Nanobody edits at a helical site on urease subunit gamma

The site on urease subunit gamma from Pseudomonadota posed a problem of mixed chemistry. Its charged residues (R25, D53, R55, D59) lay alongside groups suited to packing (Y46, A63, H66, V67), so a binder had to cover nonpolar surface without stranding charges. All structures and effects described here came from computational prediction, and none was confirmed by experiment.

Target sequence: MDLRPFPFPLRQRGELLVDPRVEPRARLARGVKLNHPEAIALITDYVVEGARDGRSVADLMQAGAHVITKDQCMDGIPEMIHDVQVEATFPDGTKLVTVHHPIR

Starting nanobody (VHH): QVQLVESGGGPVEAGGSLRLSCAASGRTSRIYSMAWFRQAPGKEREFLSVLGLLSGRTSIADSVKGRFTMSRDPAKITVYLQMNGLKPEDTAVYYCAASNNPGPSPTRTPDEYYDWGQGTQVTVSS

This is the structural model for those sequences.
Amino acid sequence: MDLRPFPFPLRQRGELLVDPRVEPRARLARGVKLNHPEAIALITDYVVEGARDGRSVADLMQAGAHVITKDQCMDGIPEMIHDVQVEATFPDGTKLVTVHHPIR
Amino acid sequence: QVQLVESGGGPVEAGGSLRLSCAASGRTSRIYSMAWFRQAPGKEREFLSVLGLLSGRTSIADSVKGRFTMSRDPAKITVYLQMNGLKPEDTAVYYCAASNNPGPSPTRTPDEYYDWGQGTQVTVSS
């Protein structure tokens, strides 16, 4: 729960209450391979949080391909995911970030 | 705000071993990689090793490959540097650093790291 008012949207503080991104991280910690939606969620979360931090589109495109590895995904998942496209909110506006070949 | 605390430094004889620890606390959800650097007197900070916290992949500088090994505690945001076969030229302040880049490359420069510990002194005597 967001405990203070301020000029920024309250959802910045409360966005992590129950988040499917938490479950994929827990699966990785146990050594359990990710399925398709889990892999997308982790990469998407990385890009969204990086955009909020003001990282550049170019940086996020490159770094997003190193968040998770082929060995962490169920067979076939890396080949099924050619791109992850995220419309993300940056401090200076909304921009499209595309992570090409995101699971290597 | 992230706090990084190194420990495990101190004096050691040449040929000996040390294990450094770095514990992260605070808003650690934005940490995707952690690295070790060192700085000897009069020199620039030297990259030693980096670990991607999600991927588990590590990279280590050629100068210490075979002697130093980086690892993590899977239960906490804590990384370790196991240093074996220590030499007098390893004498330096050792720093832990954290980044929102998932590593391990291109995260070898200090400019890629936004959170730094205070450092721990390692002194290797002959």
């Amino acid at each position: 729960m967001d405990l203070r008012p301020f000029p920024f949207p309250l959802r910045q503080r409360g966005e992590l209450l129950v988040d499917p991104r938490v479950e994929p991280r827990a699966r990785l910690a146990r050594g359990v391979k990710l399925n398709h939606p889990e892999a997308i969620a982790l990469i998407t979360d990385y890009v969204v949080e990086g955009a909020r931090d003001g990282r550049s589109v170019a940086d996020l495109m490159q770094a997003g391909a190193h968040v998770i590895t082929k060995d962490q995904c169920m067979d076939g998942i890396p080949e099924m995911i050619h791109d992850v496209q995220v419309e993300a909110t940056f401090p200076d506006g909304t921009k499209l970030v595309t992570v090409h070949h995101p699971i290597r | 705000q992230v706090q990084l605390v190194e420990s495990g430094g101190g004096p050691v004889e040449a040929g000996g071993s040390l294990r450094l620890s770095c514990a992260a606390s605070g808003r650690t959800s934005r940490i995707y990689s952690m690295a070790w650097f060192r700085q000897a007197p009069g020199k620039e900070r030297e990259f030693l090793s980096v670990l991607g916290l999600l991927s588990g992949r590590t990279s280590i500088a050629d100068s210490v490959k075979g002697r130093f090994t980086m690892s993590r505690d899977p239960a906490k945001i804590t990384v370790y540097l196991q240093m074996n076969g220590l030499k007098p030229e390893d004498t330096a302040v050792y720093y832990c650093a954290a980044s929102n880049n998932p590593g391990p490359s291109p995260t070898r420069t200090p400019d890629e790291y936004y959170d730094w510990g205070q450092g721990t002194q390692v002194t290797v005597s002959s």

Residues were numbered sequentially along each chain, without an antibody scheme. Every edit was made in the nanobody and compared with the incumbent, the best design up to that point.

Trial 1. R30S, Y32M and N100G replaced three contact residues. R30 formed a salt bridge with target D53, Y32 hydrogen-bonded to target R25 and packed against Y46, and N100 made backbone hydrogen bonds with target Y46 and R55. Predicted affinity was far lower, and no reliable pose emerged. Losing several polar side chains together may have been responsible.

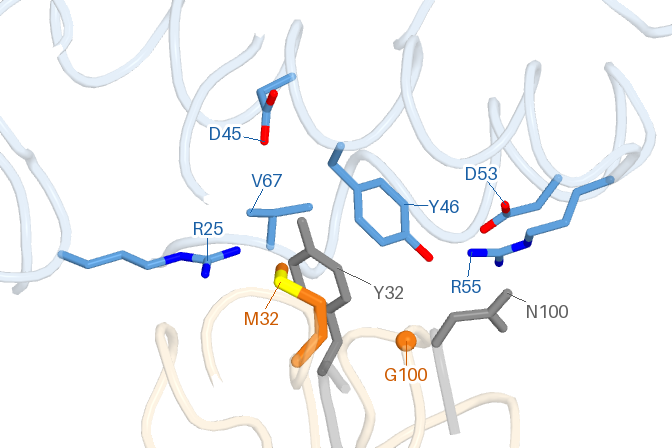
Y32M and N100G near target R25, Y46 and R55, with old side chains gray, new ones orange and target residues blue. In every panel, a dashed line is a polar contact in that particular model; some don't hold up in repeat predictions, and the text doesn't count them.

Trial 2. R30Y and Y32F altered the CDR1 partners of target D53 and R25, while S55V changed a CDR2 serine that grazed target V67, T69 and Q72. The variant was much less likely to bind, by the model, and its placement was uncertain. Tyrosine could not have supplied the arginine's charge, one possible cause.

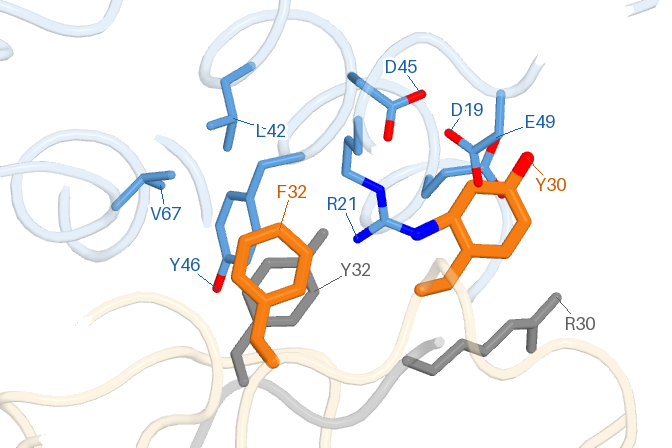
R30Y and Y32F near target R21, Y46 and E49.

Trial 3. R30K changed the partner of target D53, S55W enlarged the lightly touching serine, and S105Y altered a CDR3 residue without stable contacts. This was predicted to impair binding severely, leaving no dependable pose. Keeping a positive charge at 30 was insufficient, perhaps because the added rings were hard to accommodate.

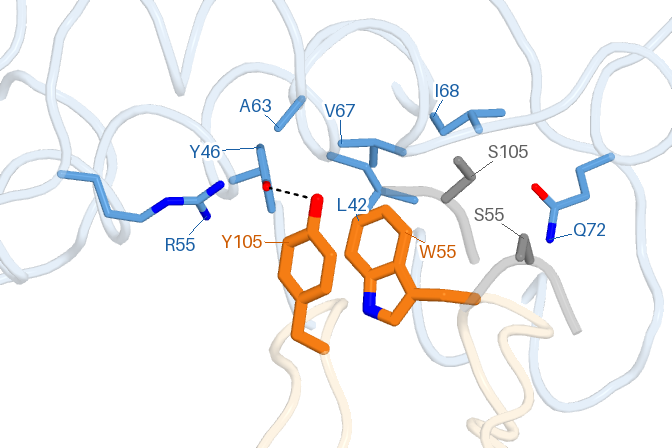
S55W and S105Y near target Y46, V67 and Q72.

Trial 4. Y32L came with L54H and N101Y. L54 packed against target R25 and made a backbone hydrogen bond with Q72, whereas N101 only brushed target Y46, R55 and A63. The edits were predicted to weaken binding greatly. Without a credible complex, the cause remained unknown.

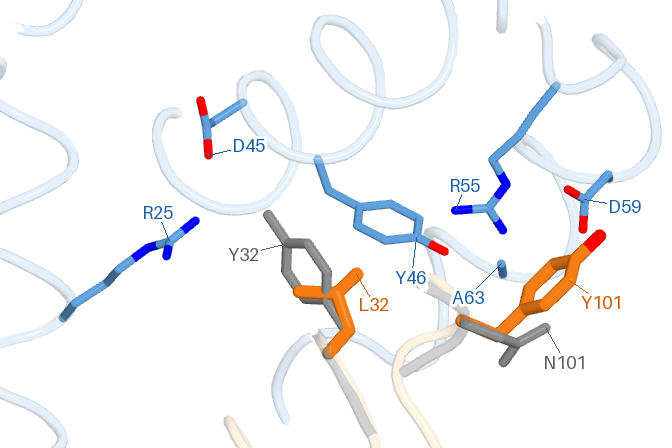
N101Y and Y32L, overlaid on the earlier pose, near target R25, Y46 and D59.

Trial 5. R30F and L54F put aromatic rings in place of the partners of target D53 and R25, and G103T added a side chain where glycine skimmed target H66. Predicted affinity was lower, with the pose unresolved. Lost charge or excess bulk could each have contributed.

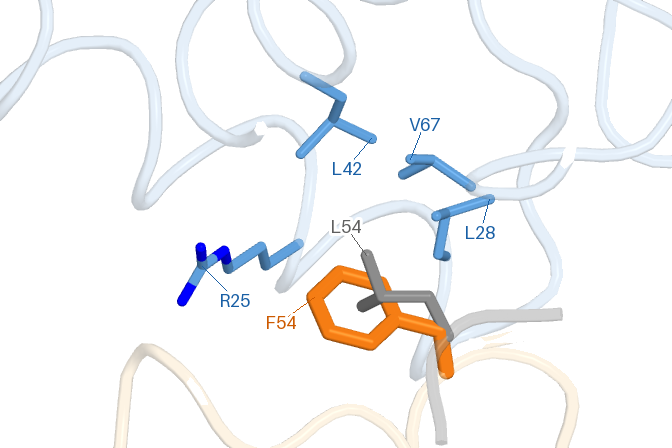
L54F near target R25, L28 and L42.

Trial 6. S55L, N100L and P102V changed the peripheral serine, the asparagine against target R55, and a proline nestled among target Y46, A63, H66 and V67. By the model, binding became far less likely, and the nanobody found no settled position. Leucine may have suited the charged surroundings of position 100 poorly.

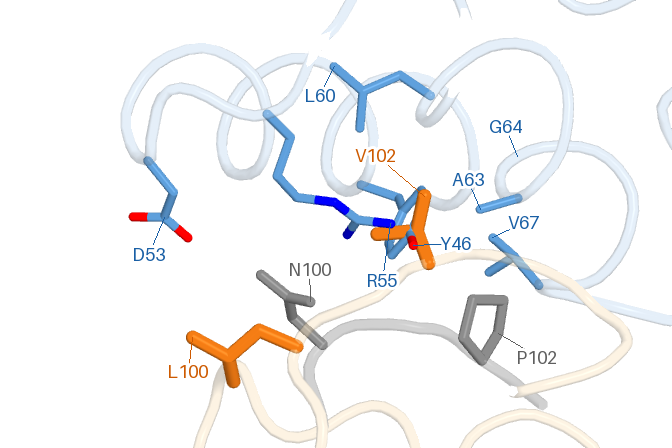
P102V and N100L, overlaid on the earlier pose, near target Y46, D53 and R55.

Trial 7. R57S removed an arginine that lay against target T69 and hydrogen-bonded to the backbone of target R104. N101L and S105R changed residues with little or no contact. Predicted affinity fell steeply, and no trustworthy pose remained. Serine was probably too short to replace the arginine, although that edit was not isolated.

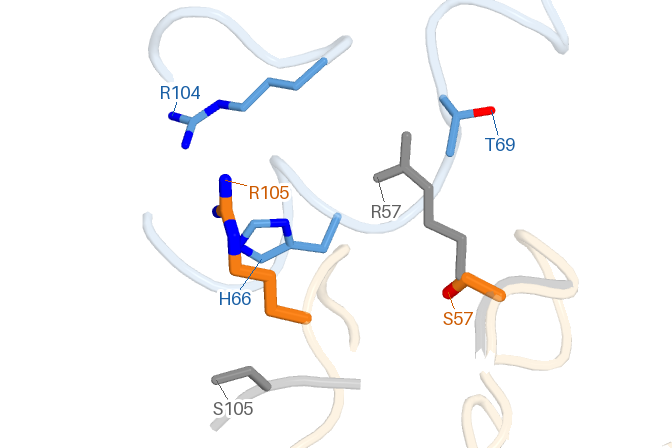
R57S and S105R, overlaid on the earlier pose, near target H66, T69 and R104.

Trial 8. R30H, L54S and P102L altered the residues meeting target D53, R25 and the Y46 patch, respectively. Together they were predicted to impair binding heavily. The pose was too uncertain to interpret, so the starting design remained the incumbent with no single edit implicated.

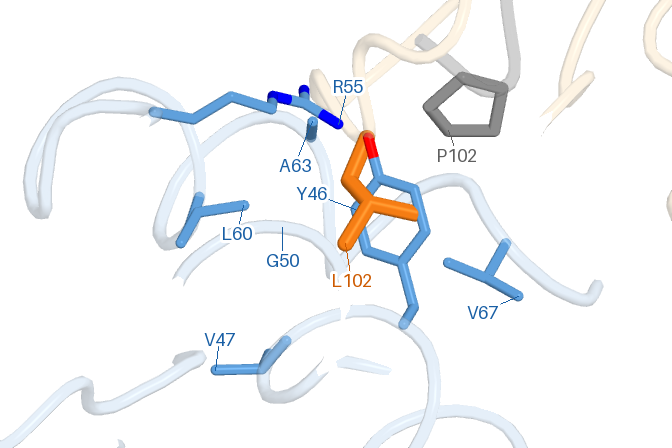
P102L, overlaid on the earlier pose, near target Y46, A63 and V67.

Trial 9. L54I reshaped the leucine against target R25, G103I replaced the glycine near target H66, and P106K changed a proline without steady contacts. The combination was predicted to improve binding and became the incumbent. I54 preserved the leucine's contacts, I103 packed against target Q62, A63 and H66, and K106 just reached Q62. Binder Y32 also gained contact with target V67. Covering more of the helix at 103 was a plausible explanation.

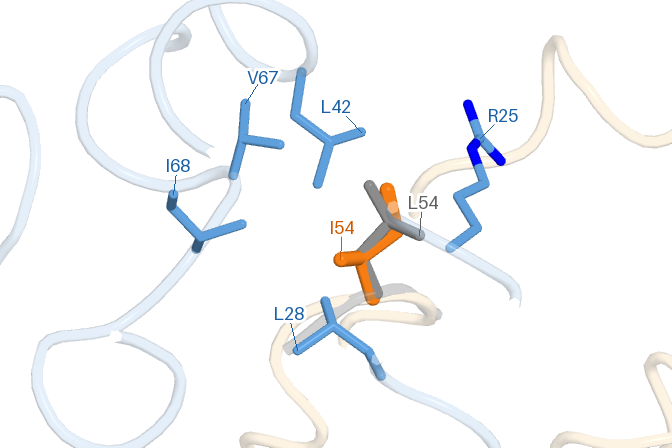
L54I near target R25, L28 and V67.

Trial 10. S29T changed a residue whose backbone bonded to target R25, Y32F removed a hydroxyl near the same arginine, and N100L replaced the amide beside target R55. Predicted affinity was lower. T29 kept its bond, but F32 could only pack against R25, Y46 and V67, and L100 lost both packing and backbone bonding with R55. These polar losses probably mattered.

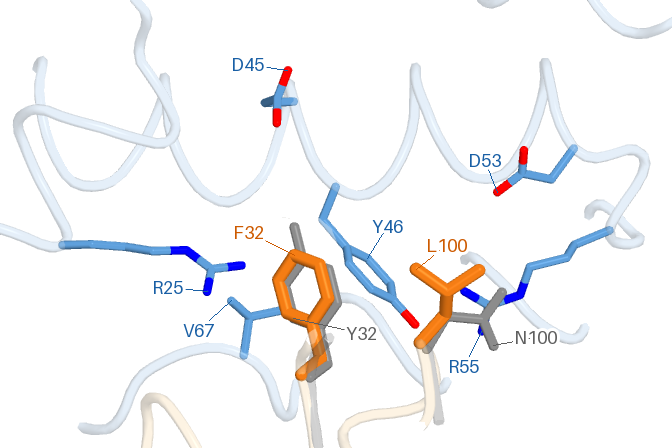
Y32F and N100L near target R25, Y46 and R55.

Trial 11. Y32F and I54V trimmed two neighbors of target R25, while N100Q lengthened the residue against target R55. The variant was less likely to bind, by the model. V54 retained its contacts, but F32 lost R25, and Q100 exchanged R55 for a hydrogen bond with target D53. Binder I31 gained a backbone bond with R25, while binder R57 lost its bond to target R104. The result again suggested that contact with R55 was valuable.

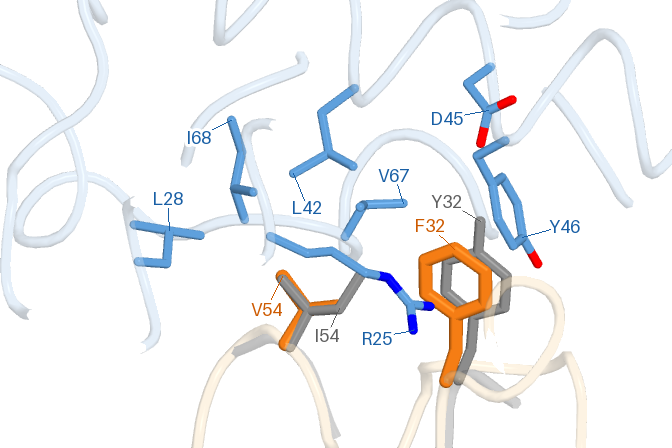
I54V and Y32F near target R25, L42 and Y46.

Trial 12. G52A and G56L changed two CDR2 glycines lacking stable contacts, and N100D placed a charge beside target R55. These edits were predicted to strengthen binding, and all were carried forward. D100 kept the asparagine's contacts and added a salt bridge with R55, which plausibly outweighed repulsion from nearby target D53. Binder Y32 lost contact with target V67. A52 and L56 stayed off the target, though an indirect contribution was possible.

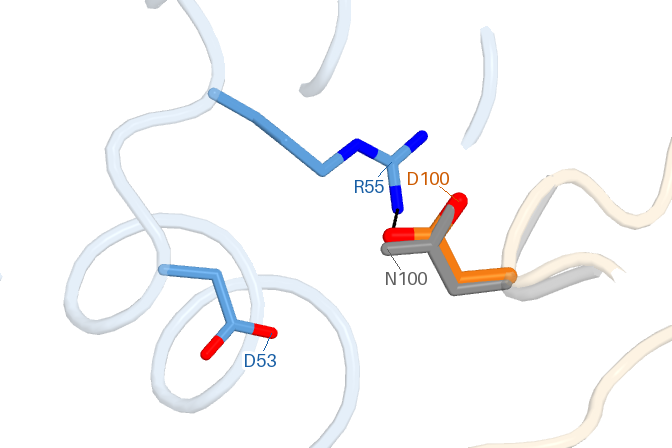
N100D near target D53 and R55.

Trial 13. Y32N, S55N and R57Y replaced the ring against target R25 and Y46, the serine near target V67, and the arginine reaching target T69 and R104. Predicted affinity was much lower. N32 retained only Y46, and Y57 made no lasting contact. N55 bonded to the backbone of target H66 and binder R27 paired with target D53, but binder R30 lost a salt bridge with target E49 and P102 left target A63. As in trial 7, removing R57 was a likely cost.

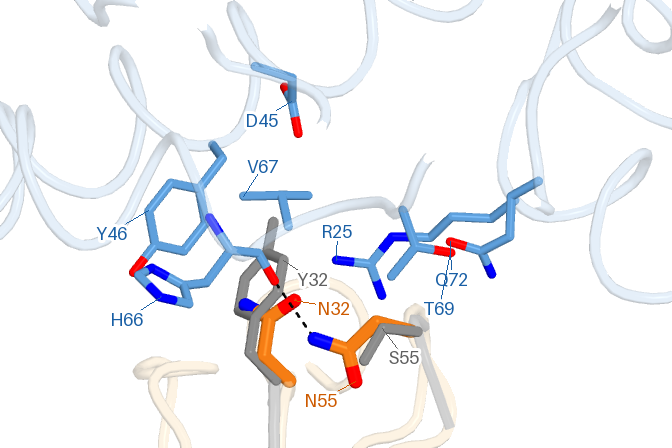
Y32N and S55N near target R25, Y46 and H66.

Trial 14. Y32H changed the ring against target R25 and Y46, P102L replaced the proline in the Y46 patch, and Y114K altered a residue without steady contacts. The variant was more likely to bind, by the model, and became the incumbent. H32 packed only against Y46, L102 against Y46, H66 and V67, and K114 stayed clear. Binder N101 gained hydrogen bonds with target R55 and D59, I103 shifted from target H66 to D59, and S29 lost its bond with R25. Releasing the proline may have let CDR3 settle differently, although P102L had also accompanied the loss in trial 8.

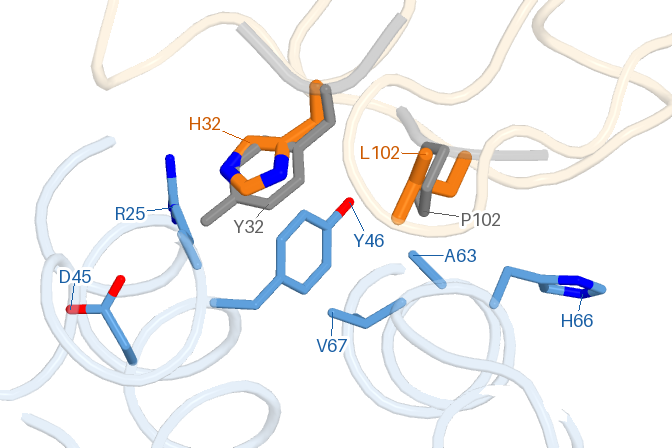
P102L and Y32H near target Y46, H66 and V67.

Trial 15. L102P restored the proline against target Y46, I103D replaced packing on target D59, Q62 and A63 with a charged group, and K106R changed a lysine now salt-bridged to D59. Predicted affinity was essentially unchanged, and the incumbent stayed. P102 regained A63, D103 hydrogen-bonded to target Q62 and H66, and R106 merely packed against Q62. Binder N101 lost both hydrogen bonds and P104 left H66, so gains and losses apparently balanced.

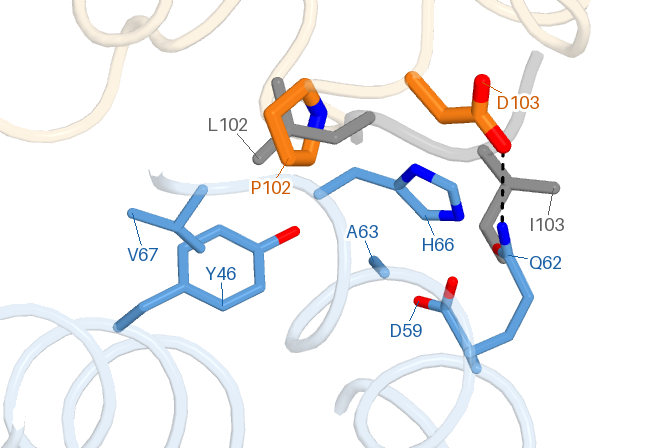
L102P and I103D near target Y46, Q62 and H66.

Trial 16. S55L enlarged the serine skirting target H66 and V67, N101S shortened the partner of target R55 and D59, and P104H replaced a proline resting on H66. This was predicted to weaken binding drastically, and no convincing pose formed. Disruption of the CDR3 contacts or crowding at binder position 55 could have explained it.

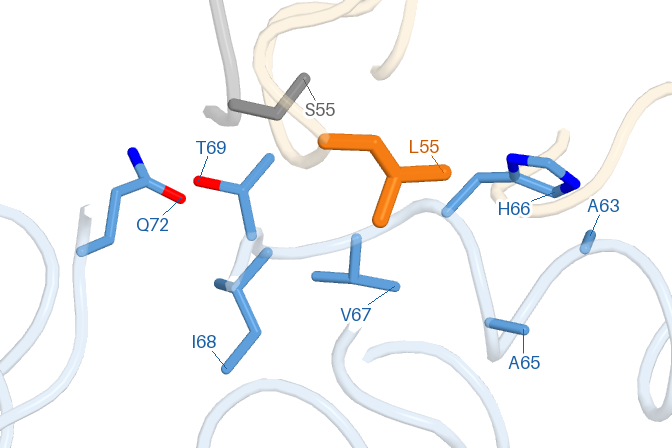
S55L, overlaid on the earlier pose, near target H66, V67 and Q72.

The best design was that of trial 14, carrying Y32H, G52A, L54I, G56L, N100D, P102L, G103I, P106K and Y114K. Its interface was confidently modelled, and its predicted affinity was far higher than at the start.

Final nanobody: QVQLVESGGGPVEAGGSLRLSCAASGRTSRIHSMAWFRQAPGKEREFLSVLALISLRTSIADSVKGRFTMSRDPAKITVYLQMNGLKPEDTAVYYCAASDNLIPSKTRTPDEYKDWGQGTQVTVSS

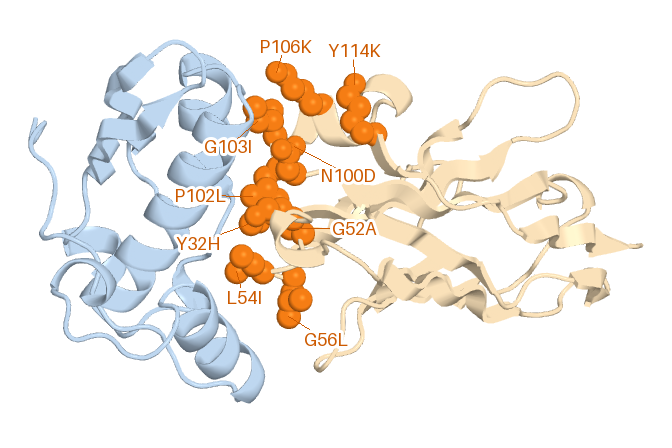
The final complex, with the target pale blue, the binder pale orange and side chains differing from the start as orange spheres.

Because edits always came in groups, the preferences at each position remained inferences. The predictions favored a CDR3 that matched the target's charges, with aspartate at 100 for target R55, asparagine at 101 bridging R55 and D59, and lysine at 106 for D59. They favored leucine or proline at 102 against target Y46 and V67, isoleucine or a hydrogen-bonding aspartate at 103 beside target Q62, and proline at 104 on target H66. Outside CDR3, they favored arginine at 30 for target D53, histidine or tyrosine at 32 against Y46, a branched aliphatic residue at 54, and arginine at 57 for target T69 and R104. The changes to avoid, each seen only in designs with lower predicted affinity, were replacing either arginine, enlarging binder S55, and giving up contact with target R55 at position 100.